Designing a minibinder against RimM

Target, the bacterial ribosome maturation factor RimM: MADKSGQRLVVLGRISGLHGVQGWVKIFSHTDPREGIVKYTPWLIRRDGKWEGIKVVSGRRHGKTVVAKIEGVNDRNQAAELLECDIAVERSQLPPSSQDDYYWTDLENLSVQTVDGELLGRIDYLFETGSNDVMVVQGERQRLIPFIEPDVVKQVDLENGLMVVDWDPEF

Starting binder, 67 residues: MRIFLRRAIDWEELEEILEQLQQRIDYLERRAERADGPQARELRRRIAQYKILKELIEQYIRMRRRQ

Predicted structure:
Amino acid sequence: MADKSGQRLVVLGRISGLHGVQGWVKIFSHTDPREGIVKYTPWLIRRDGKWEGIKVVSGRRHGKTVVAKIEGVNDRNQAAELLECDIAVERSQLPPSSQDDYYWTDLENLSVQTVDGELLGRIDYLFETGSNDVMVVQGERQRLIPFIEPDVVKQVDLENGLMVVDWDPEF
Amino acid sequence: MRIFLRRAIDWEELEEILEQLQQRIDYLERRAERADGPQARELRRRIAQYKILKELIEQYIRMRRRQ
């Protein structure tokens, strides 16, 4: 996912509804906490096959959802034109991850090797199990490796695109 | 940890993976019974890792089957 600048875009949510009559919209947010999405401005929204920048003037949590006021969107008719648009930001707008808190989008495509240096493949994606996530690593074959620090995942080096795991290369 | 993107894995394919994983665990347990102290401890450490993965996959399958 990239815009014309070549910057990687990260989808953070979508405009899921209308709130009131003065142009506020409801946001389905993928961020944690949910209202965090309003801090990553400007948003890019997809309209007519193109990503367009929009500026969030105000936003807050509203029950289990987030409501936002977008610059230049002042009534329900204008707000309705934005329904179901995905909201993305450039990756550079997101804060750096901490050592213990990674964005899944940053883990995708890392090379995975064992502590002994054996290459297992690249992270294709992760899935959530209700406790630890599991990494789907694609090499000559697919491997499932639990994302558990420090027992399994020994190092995550985002700058060099590398993850080191303590995992049996035969399985 | 922030989670933004996720893809569904074929949970039916995971059932086959669980069977293979159990066979691997059983094999390593038999080896650990015959190994000396240090080797047995390393094998049991590896077995524990596999059991954790097995439990995670089982949790995922249960969630998916509930629809």

The site centred on a hydrophobic patch of the target, made of strand residues F127, V134, L144 and P146 and loop residues W167 and F171. Acidic target residues, including D124, E128, D166 and D168, bordered it. The binder laid two helices over this patch, with helix 2 making most of the contacts, while its N-terminal loop reached toward the target's H30, Y103 and W104. All structures and effects on binding described here were computed, and none was measured.

Round 1. I52V, in helix 2, was predicted to be a neutral change. Isoleucine only grazed the target's I148, and valine did the same, so the missing carbon apparently cost little. The swap was not kept.

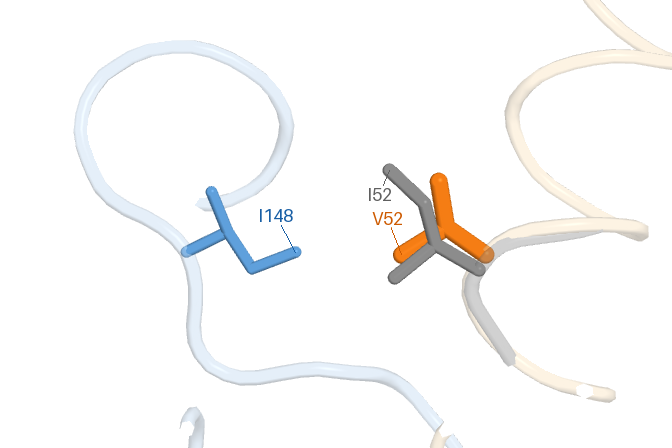
I52V beside target I148, with the old side chain gray, the new one orange and target residues blue, as in all close-ups. Dashes in these pictures mark polar contacts in a single prediction; the description keeps to bonds found in a majority of the models.

Round 2. The M1N, L21Y, L56Q mutant was expected to bind less avidly than the best design so far, still the starting one. In helix 2, L56 had packed on the target's T129, N132 and V134, whereas polar glutamine only brushed that area. In helix 1, Y21 kept leucine's contact with target F171 and added packing and a backbone hydrogen bond at L144. Residue 1 made only glancing contacts in either form. The pose shifted, and the binder's Q49 lost its hydrogen bond to the backbone of target D166. Lost packing at 56 or crowding at 21 could have been responsible, but neither was tested alone. All three swaps were dropped.

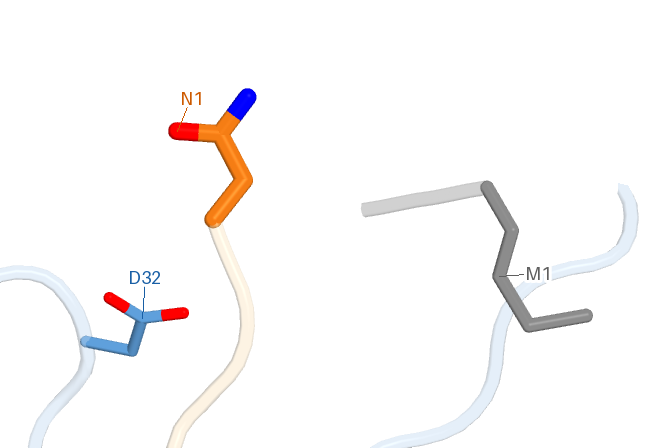
M1N near target D32, with the old binder laid onto the new pose.

Round 3. With R6G, the binder was predicted to hold the target about as strongly as before. This loop arginine had formed a salt bridge with the target's E128, and glycine made no lasting contact. The bridge therefore seemed dispensable, as charge pairs on flexible loops often are. The swap was not adopted.

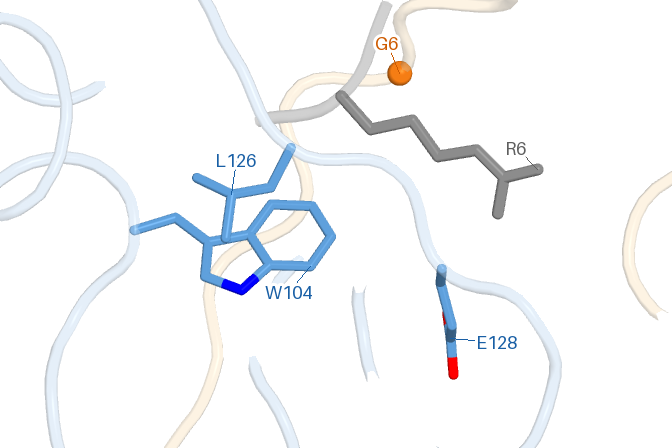
R6G with target W104, L126 and E128.

Round 4. R2K made for an essentially unchanged binder in the model. In the N-terminal loop, R2 had hydrogen-bonded to the target's Y40 and packed on Y103. Lysine gave up both and made a backbone-to-backbone hydrogen bond with target D32, apparently an even trade. The starting design stayed in place.

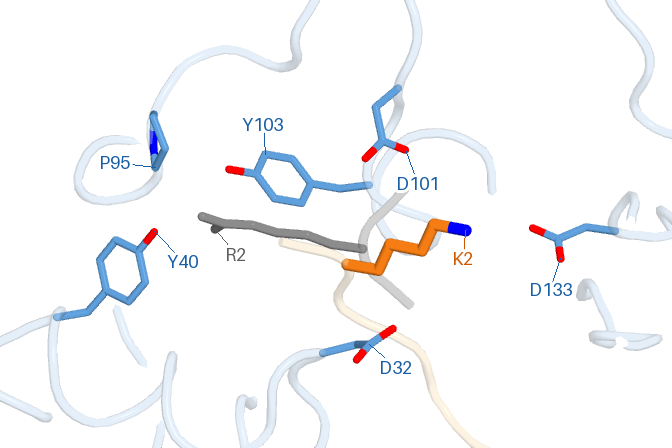
R2K among target residues including D32, Y40, Y103 and D133.

Round 5. Under L14I, Y50H and L53E, predicted affinity fell sharply. No reliable pose emerged, so the new contacts were unknown. L14, in helix 1, had only skimmed the target's L144, but the two helix 2 residues had been central. Y50 had lain on target W167, D168 and F171, and L53 on V134, L144, P146 and W167. Burying a glutamate in that nonpolar patch was the likeliest cause, although the three effects could not be separated. The set was discarded.

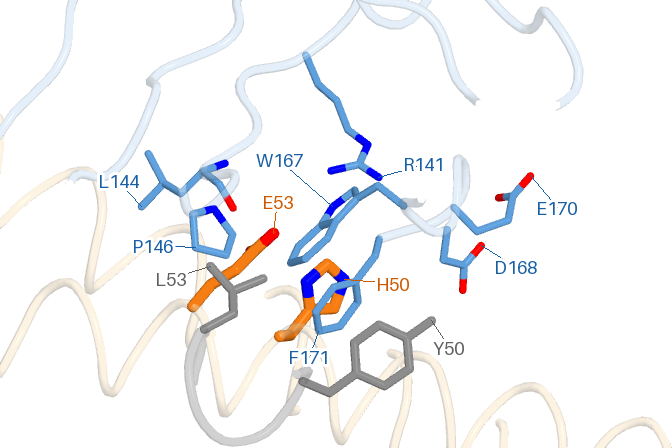
L53E and Y50H with target residues including L144, P146, W167 and F171.

Round 6. R6M, Q20M and R46Q together were a predicted setback. In helix 2, R46 had formed a salt bridge with the target's D166 and packed on W167 and D168, while the shorter, uncharged glutamine hardly reached D168. M6 exchanged the bridge to target E128 for packing on W104, and residue 20, in helix 1, still just grazed F171. Since round 3 had removed the E128 bridge harmlessly, suspicion fell mainly on R46Q. None of the swaps was kept.

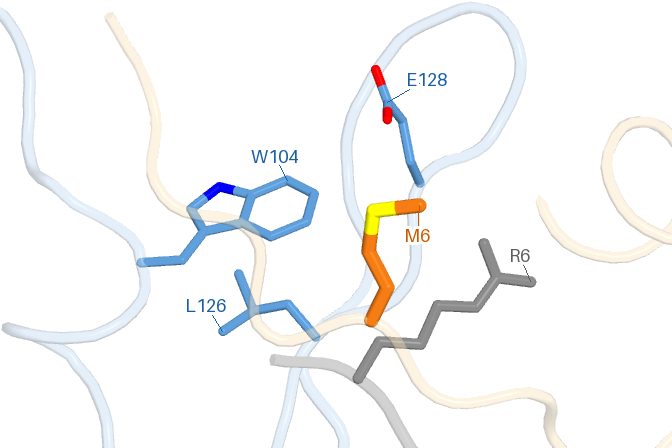
R6M with target W104, L126 and E128.

Round 7. The Y50L mutant was expected to bind more avidly than the best design so far. Leucine kept the packing on the target's W167 and F171 but gave up tyrosine's contact with D168, hydrogen bond included. The binder's L53 now reached target F171 too, and its R24 packed on E170. A smaller, wholly nonpolar side chain may have let the helices settle better against the two aromatic rings, outweighing the lost bond. Y50L was carried forward.

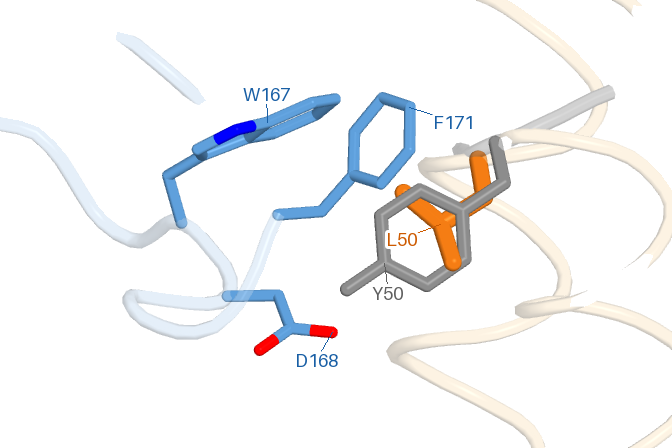
Y50L with target W167, D168 and F171.

Round 8. Edited by R2K, I9M and Q59L, the binder was predicted to bind more strongly. In the Y50L design, R2 already had a backbone hydrogen bond to target D32 and a salt bridge to D133. K2 kept both, adding a bridge to E128 and packing on W104. At loop position 9, isoleucine had packed on target L144, and the longer methionine covered Y125 and F127 as well. In helix 2, L59 traded glutamine's hydrogen bond to target S131 for packing on T129. Broader nonpolar coverage plausibly helped, but no single swap could take the credit, and R2K alone had been neutral in the starting design. All three joined Y50L in the best design so far.

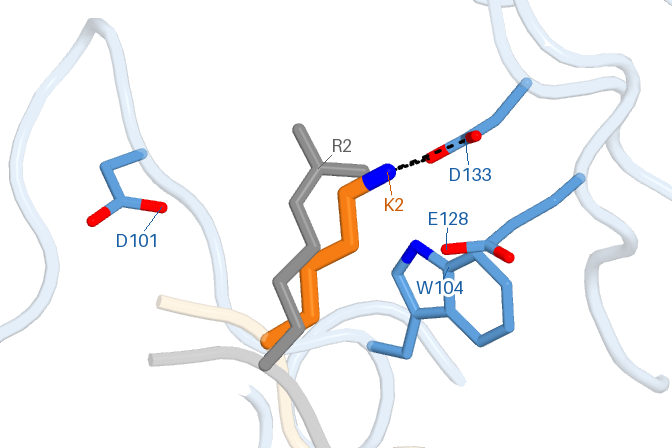
R2K with target D101, W104, E128 and D133.

Round 9. I52V, tried on this new background, again made for an unchanged binder by prediction. Both side chains stayed at the fringe of the target's I148, as in round 1. Isoleucine was retained.

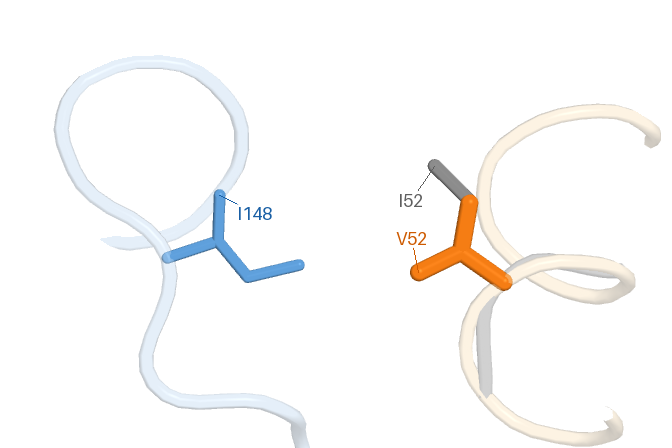
I52V beside target I148.

Round 10. Under E55R, computed affinity did not appreciably move. Neither residue at this helix 2 position had a persistent contact with the target. Added positive charge seemed to offer nothing without a partner, even near an acidic site, and the swap was left out.

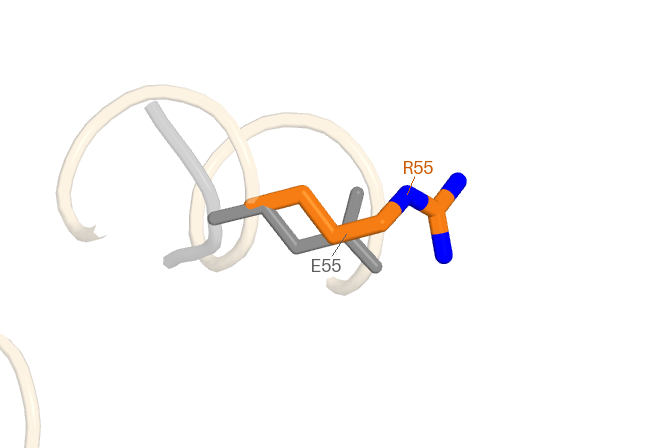
E55R, with no target residue close enough to draw.

Round 11. The prediction for W11L was neutral. This helix 1 position made no sustained target contact with either side chain, which probably explained why losing a large ring went unnoticed. Tryptophan stayed.

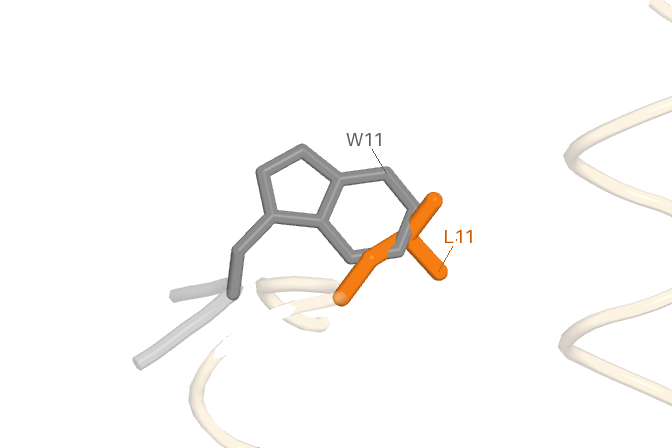
W11L, with no target residue near enough to show.

Round 12. The L43D mutant was expected to bind much as the best design so far did. Position 43, in helix 2, was off the interface before and after, so the new acid presumably avoided the target's nonpolar patch. It was not carried forward.

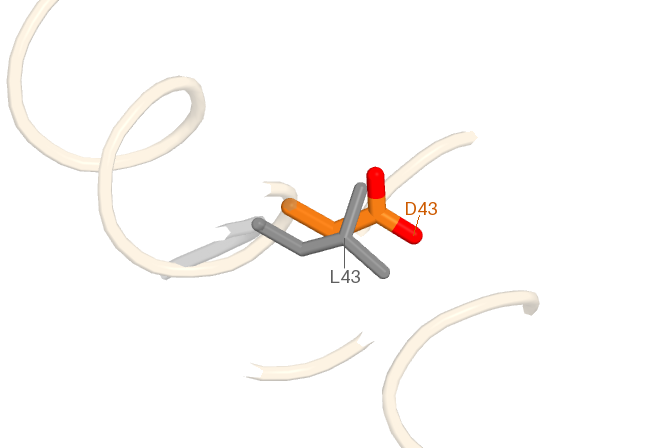
L43D, with no target residue within drawing range.

Round 13. With I17W, R46N and M63H, the binder was predicted to bind less strongly. In helix 1, I17 had packed on the target's L144. Tryptophan spread over Q142, R143, L144 and F171 and hydrogen-bonded to Q142. H63, in helix 2, turned a glancing contact into packing and a backbone hydrogen bond at target T129. N46, however, lost arginine's salt bridge and backbone hydrogen bond to target D166, along with its packing on W167 and D168. The two contacts gained in round 7 also disappeared. As in round 6, the loss of R46 was a likely cause, though the bulky tryptophan might also have disturbed the fit. The swaps were dropped despite their new contacts.

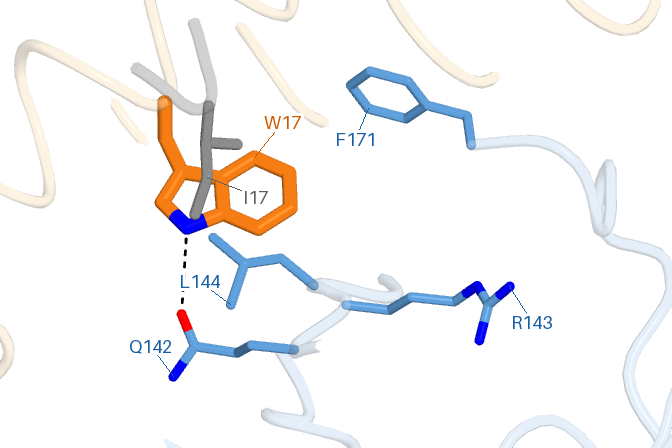
I17W with target Q142, R143, L144 and F171.

Round 14. R7K left the modelled binder no better and no worse. Lysine preserved this loop residue's salt bridge with the target's D124 and its packing on Y125, suggesting that either long, basic side chain could serve. Arginine remained.

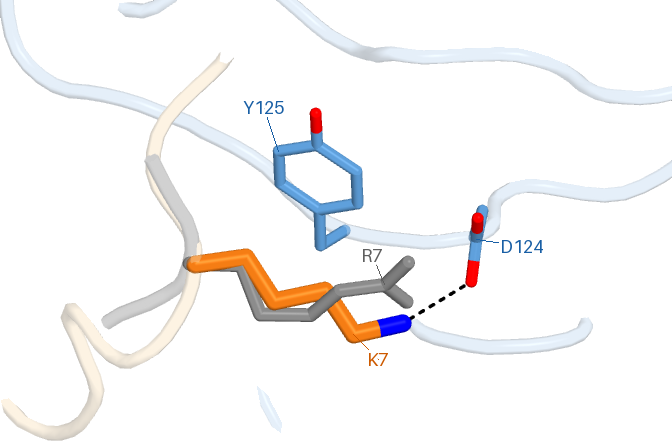
R7K with target D124 and Y125.

Round 15. Under F4G, W11L and E55R, predicted affinity held about steady. F4 had packed on the target's W104, which glycine scarcely touched, and positions 11 and 55 stayed off the interface. The N-terminal loop rearranged, with the backbones of binder residues 1, 3 and 5 hydrogen-bonding to target W104, T105 and E108 respectively. Those bonds may have offset the missing ring and the lost packing of binder M1 and L59. The set was not kept.

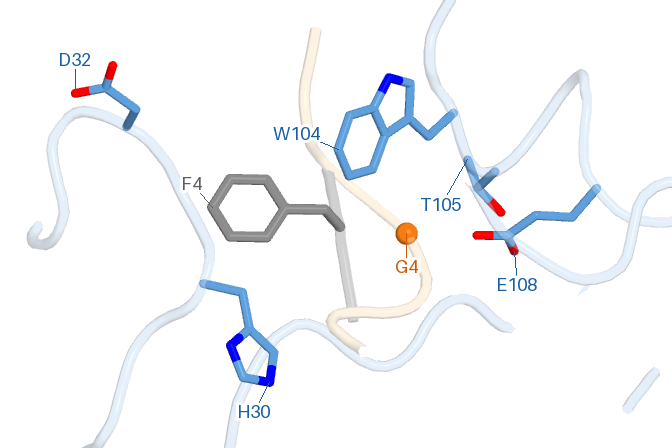
F4G among target residues including W104, T105 and E108.

Round 16. L21I, in helix 1, came out as a neutral change in the computation. Isoleucine packed on the target's F171 as leucine had. Elsewhere, gains and losses seemed to cancel: the binder's R24 formed a salt bridge with target E170, for example, while its L53 lost contact with F171. Leucine was retained.

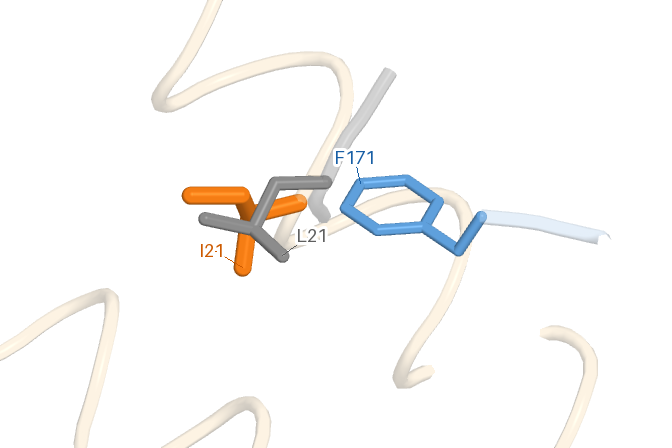
L21I against target F171.

Round 17. The R44Y mutant was expected to match the best design so far. Neither side chain at this helix 2 position engaged the target. The binder's distant K2 lost its contacts with target W104 and D133 at no evident cost, another hint that the loop's exact placement mattered little. The swap was set aside.

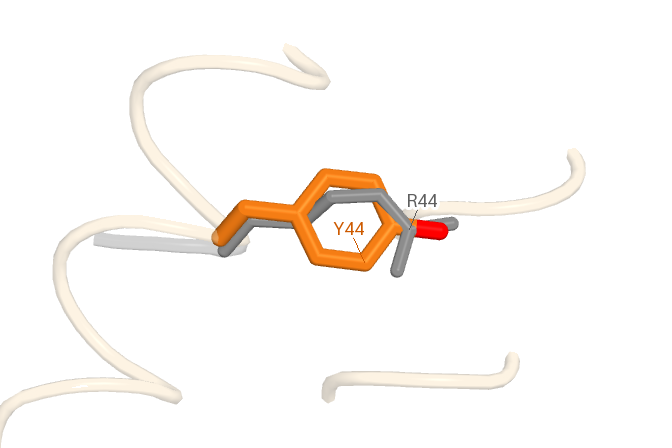
R44Y, with no target residue close enough to draw.

Round 18. With Y60E, in helix 2, the binder was predicted to bind far less strongly. Glutamate still lay against the target's F127, as tyrosine had. The binder's R46 lost its hydrogen bond to the backbone of target D166, and L59 gained a contact with G130, but these small shifts did not explain so large a drop. More plausibly, a carboxylate was a poor substitute for a ring on a nonpolar surface, especially near target E128. Tyrosine stayed.

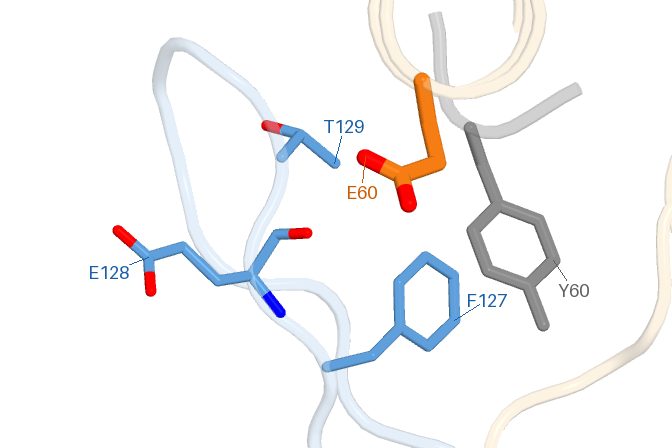
Y60E with target F127, E128 and T129.

Round 19. I57L, in helix 2, made for an equivalent binder in the model. Leucine kept the packing on the target's L144 and added F127, while the binder's L53 lost F171. Either aliphatic shape seemed to fit, and the swap was not adopted.

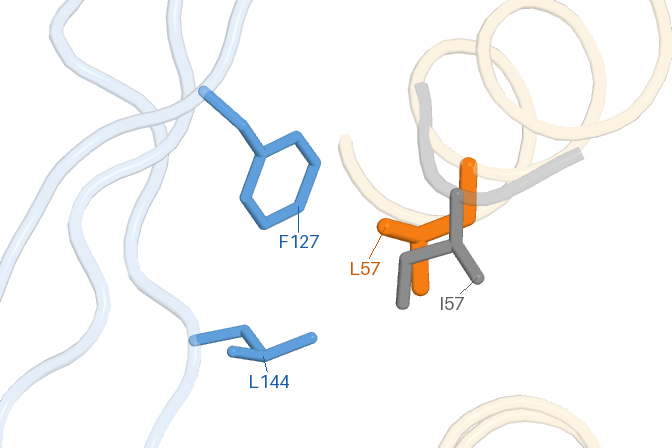
I57L with target F127 and L144.

The best design overall was that of round 8, carrying R2K, I9M, Y50L and Q59L, and it was predicted to bind far better than the start, with a confidently modelled interface.

Final binder: MKIFLRRAMDWEELEEILEQLQQRIDYLERRAERADGPQARELRRRIAQLKILKELIELYIRMRRRQ

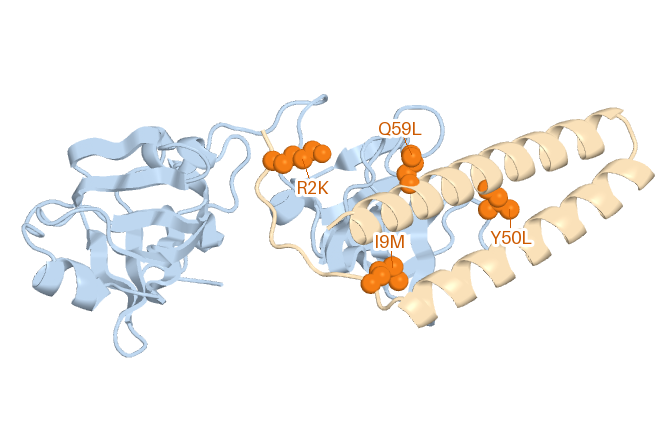
The final complex, with the target pale blue, the binder pale orange and side chains that differ from the start as orange spheres.

The predictions favored a nonpolar binder face over the target's F127, V134, L144, P146, W167 and F171. Helix 2 supplied L50, L53, L56, I57 and Y60, supported by I17 and L21 from helix 1. Leucine beat tyrosine at 50, and leucine and isoleucine were interchangeable at 21 and 57. M9, L59 and K2 were favored as a group. At the rim, the predictions favored long, basic side chains facing target acids, most clearly R46 at D166, though it was never replaced alone. Position 7 accepted arginine or lysine opposite target D124. Positions 6, 11, 43, 44, 52 and 55 tolerated the swaps tried without predicted gain. The main thing to avoid was an acid on the packing face, shown directly at 60 and suggested at 53, while short polar residues at 46 and 56 appeared only in designs predicted to bind worse.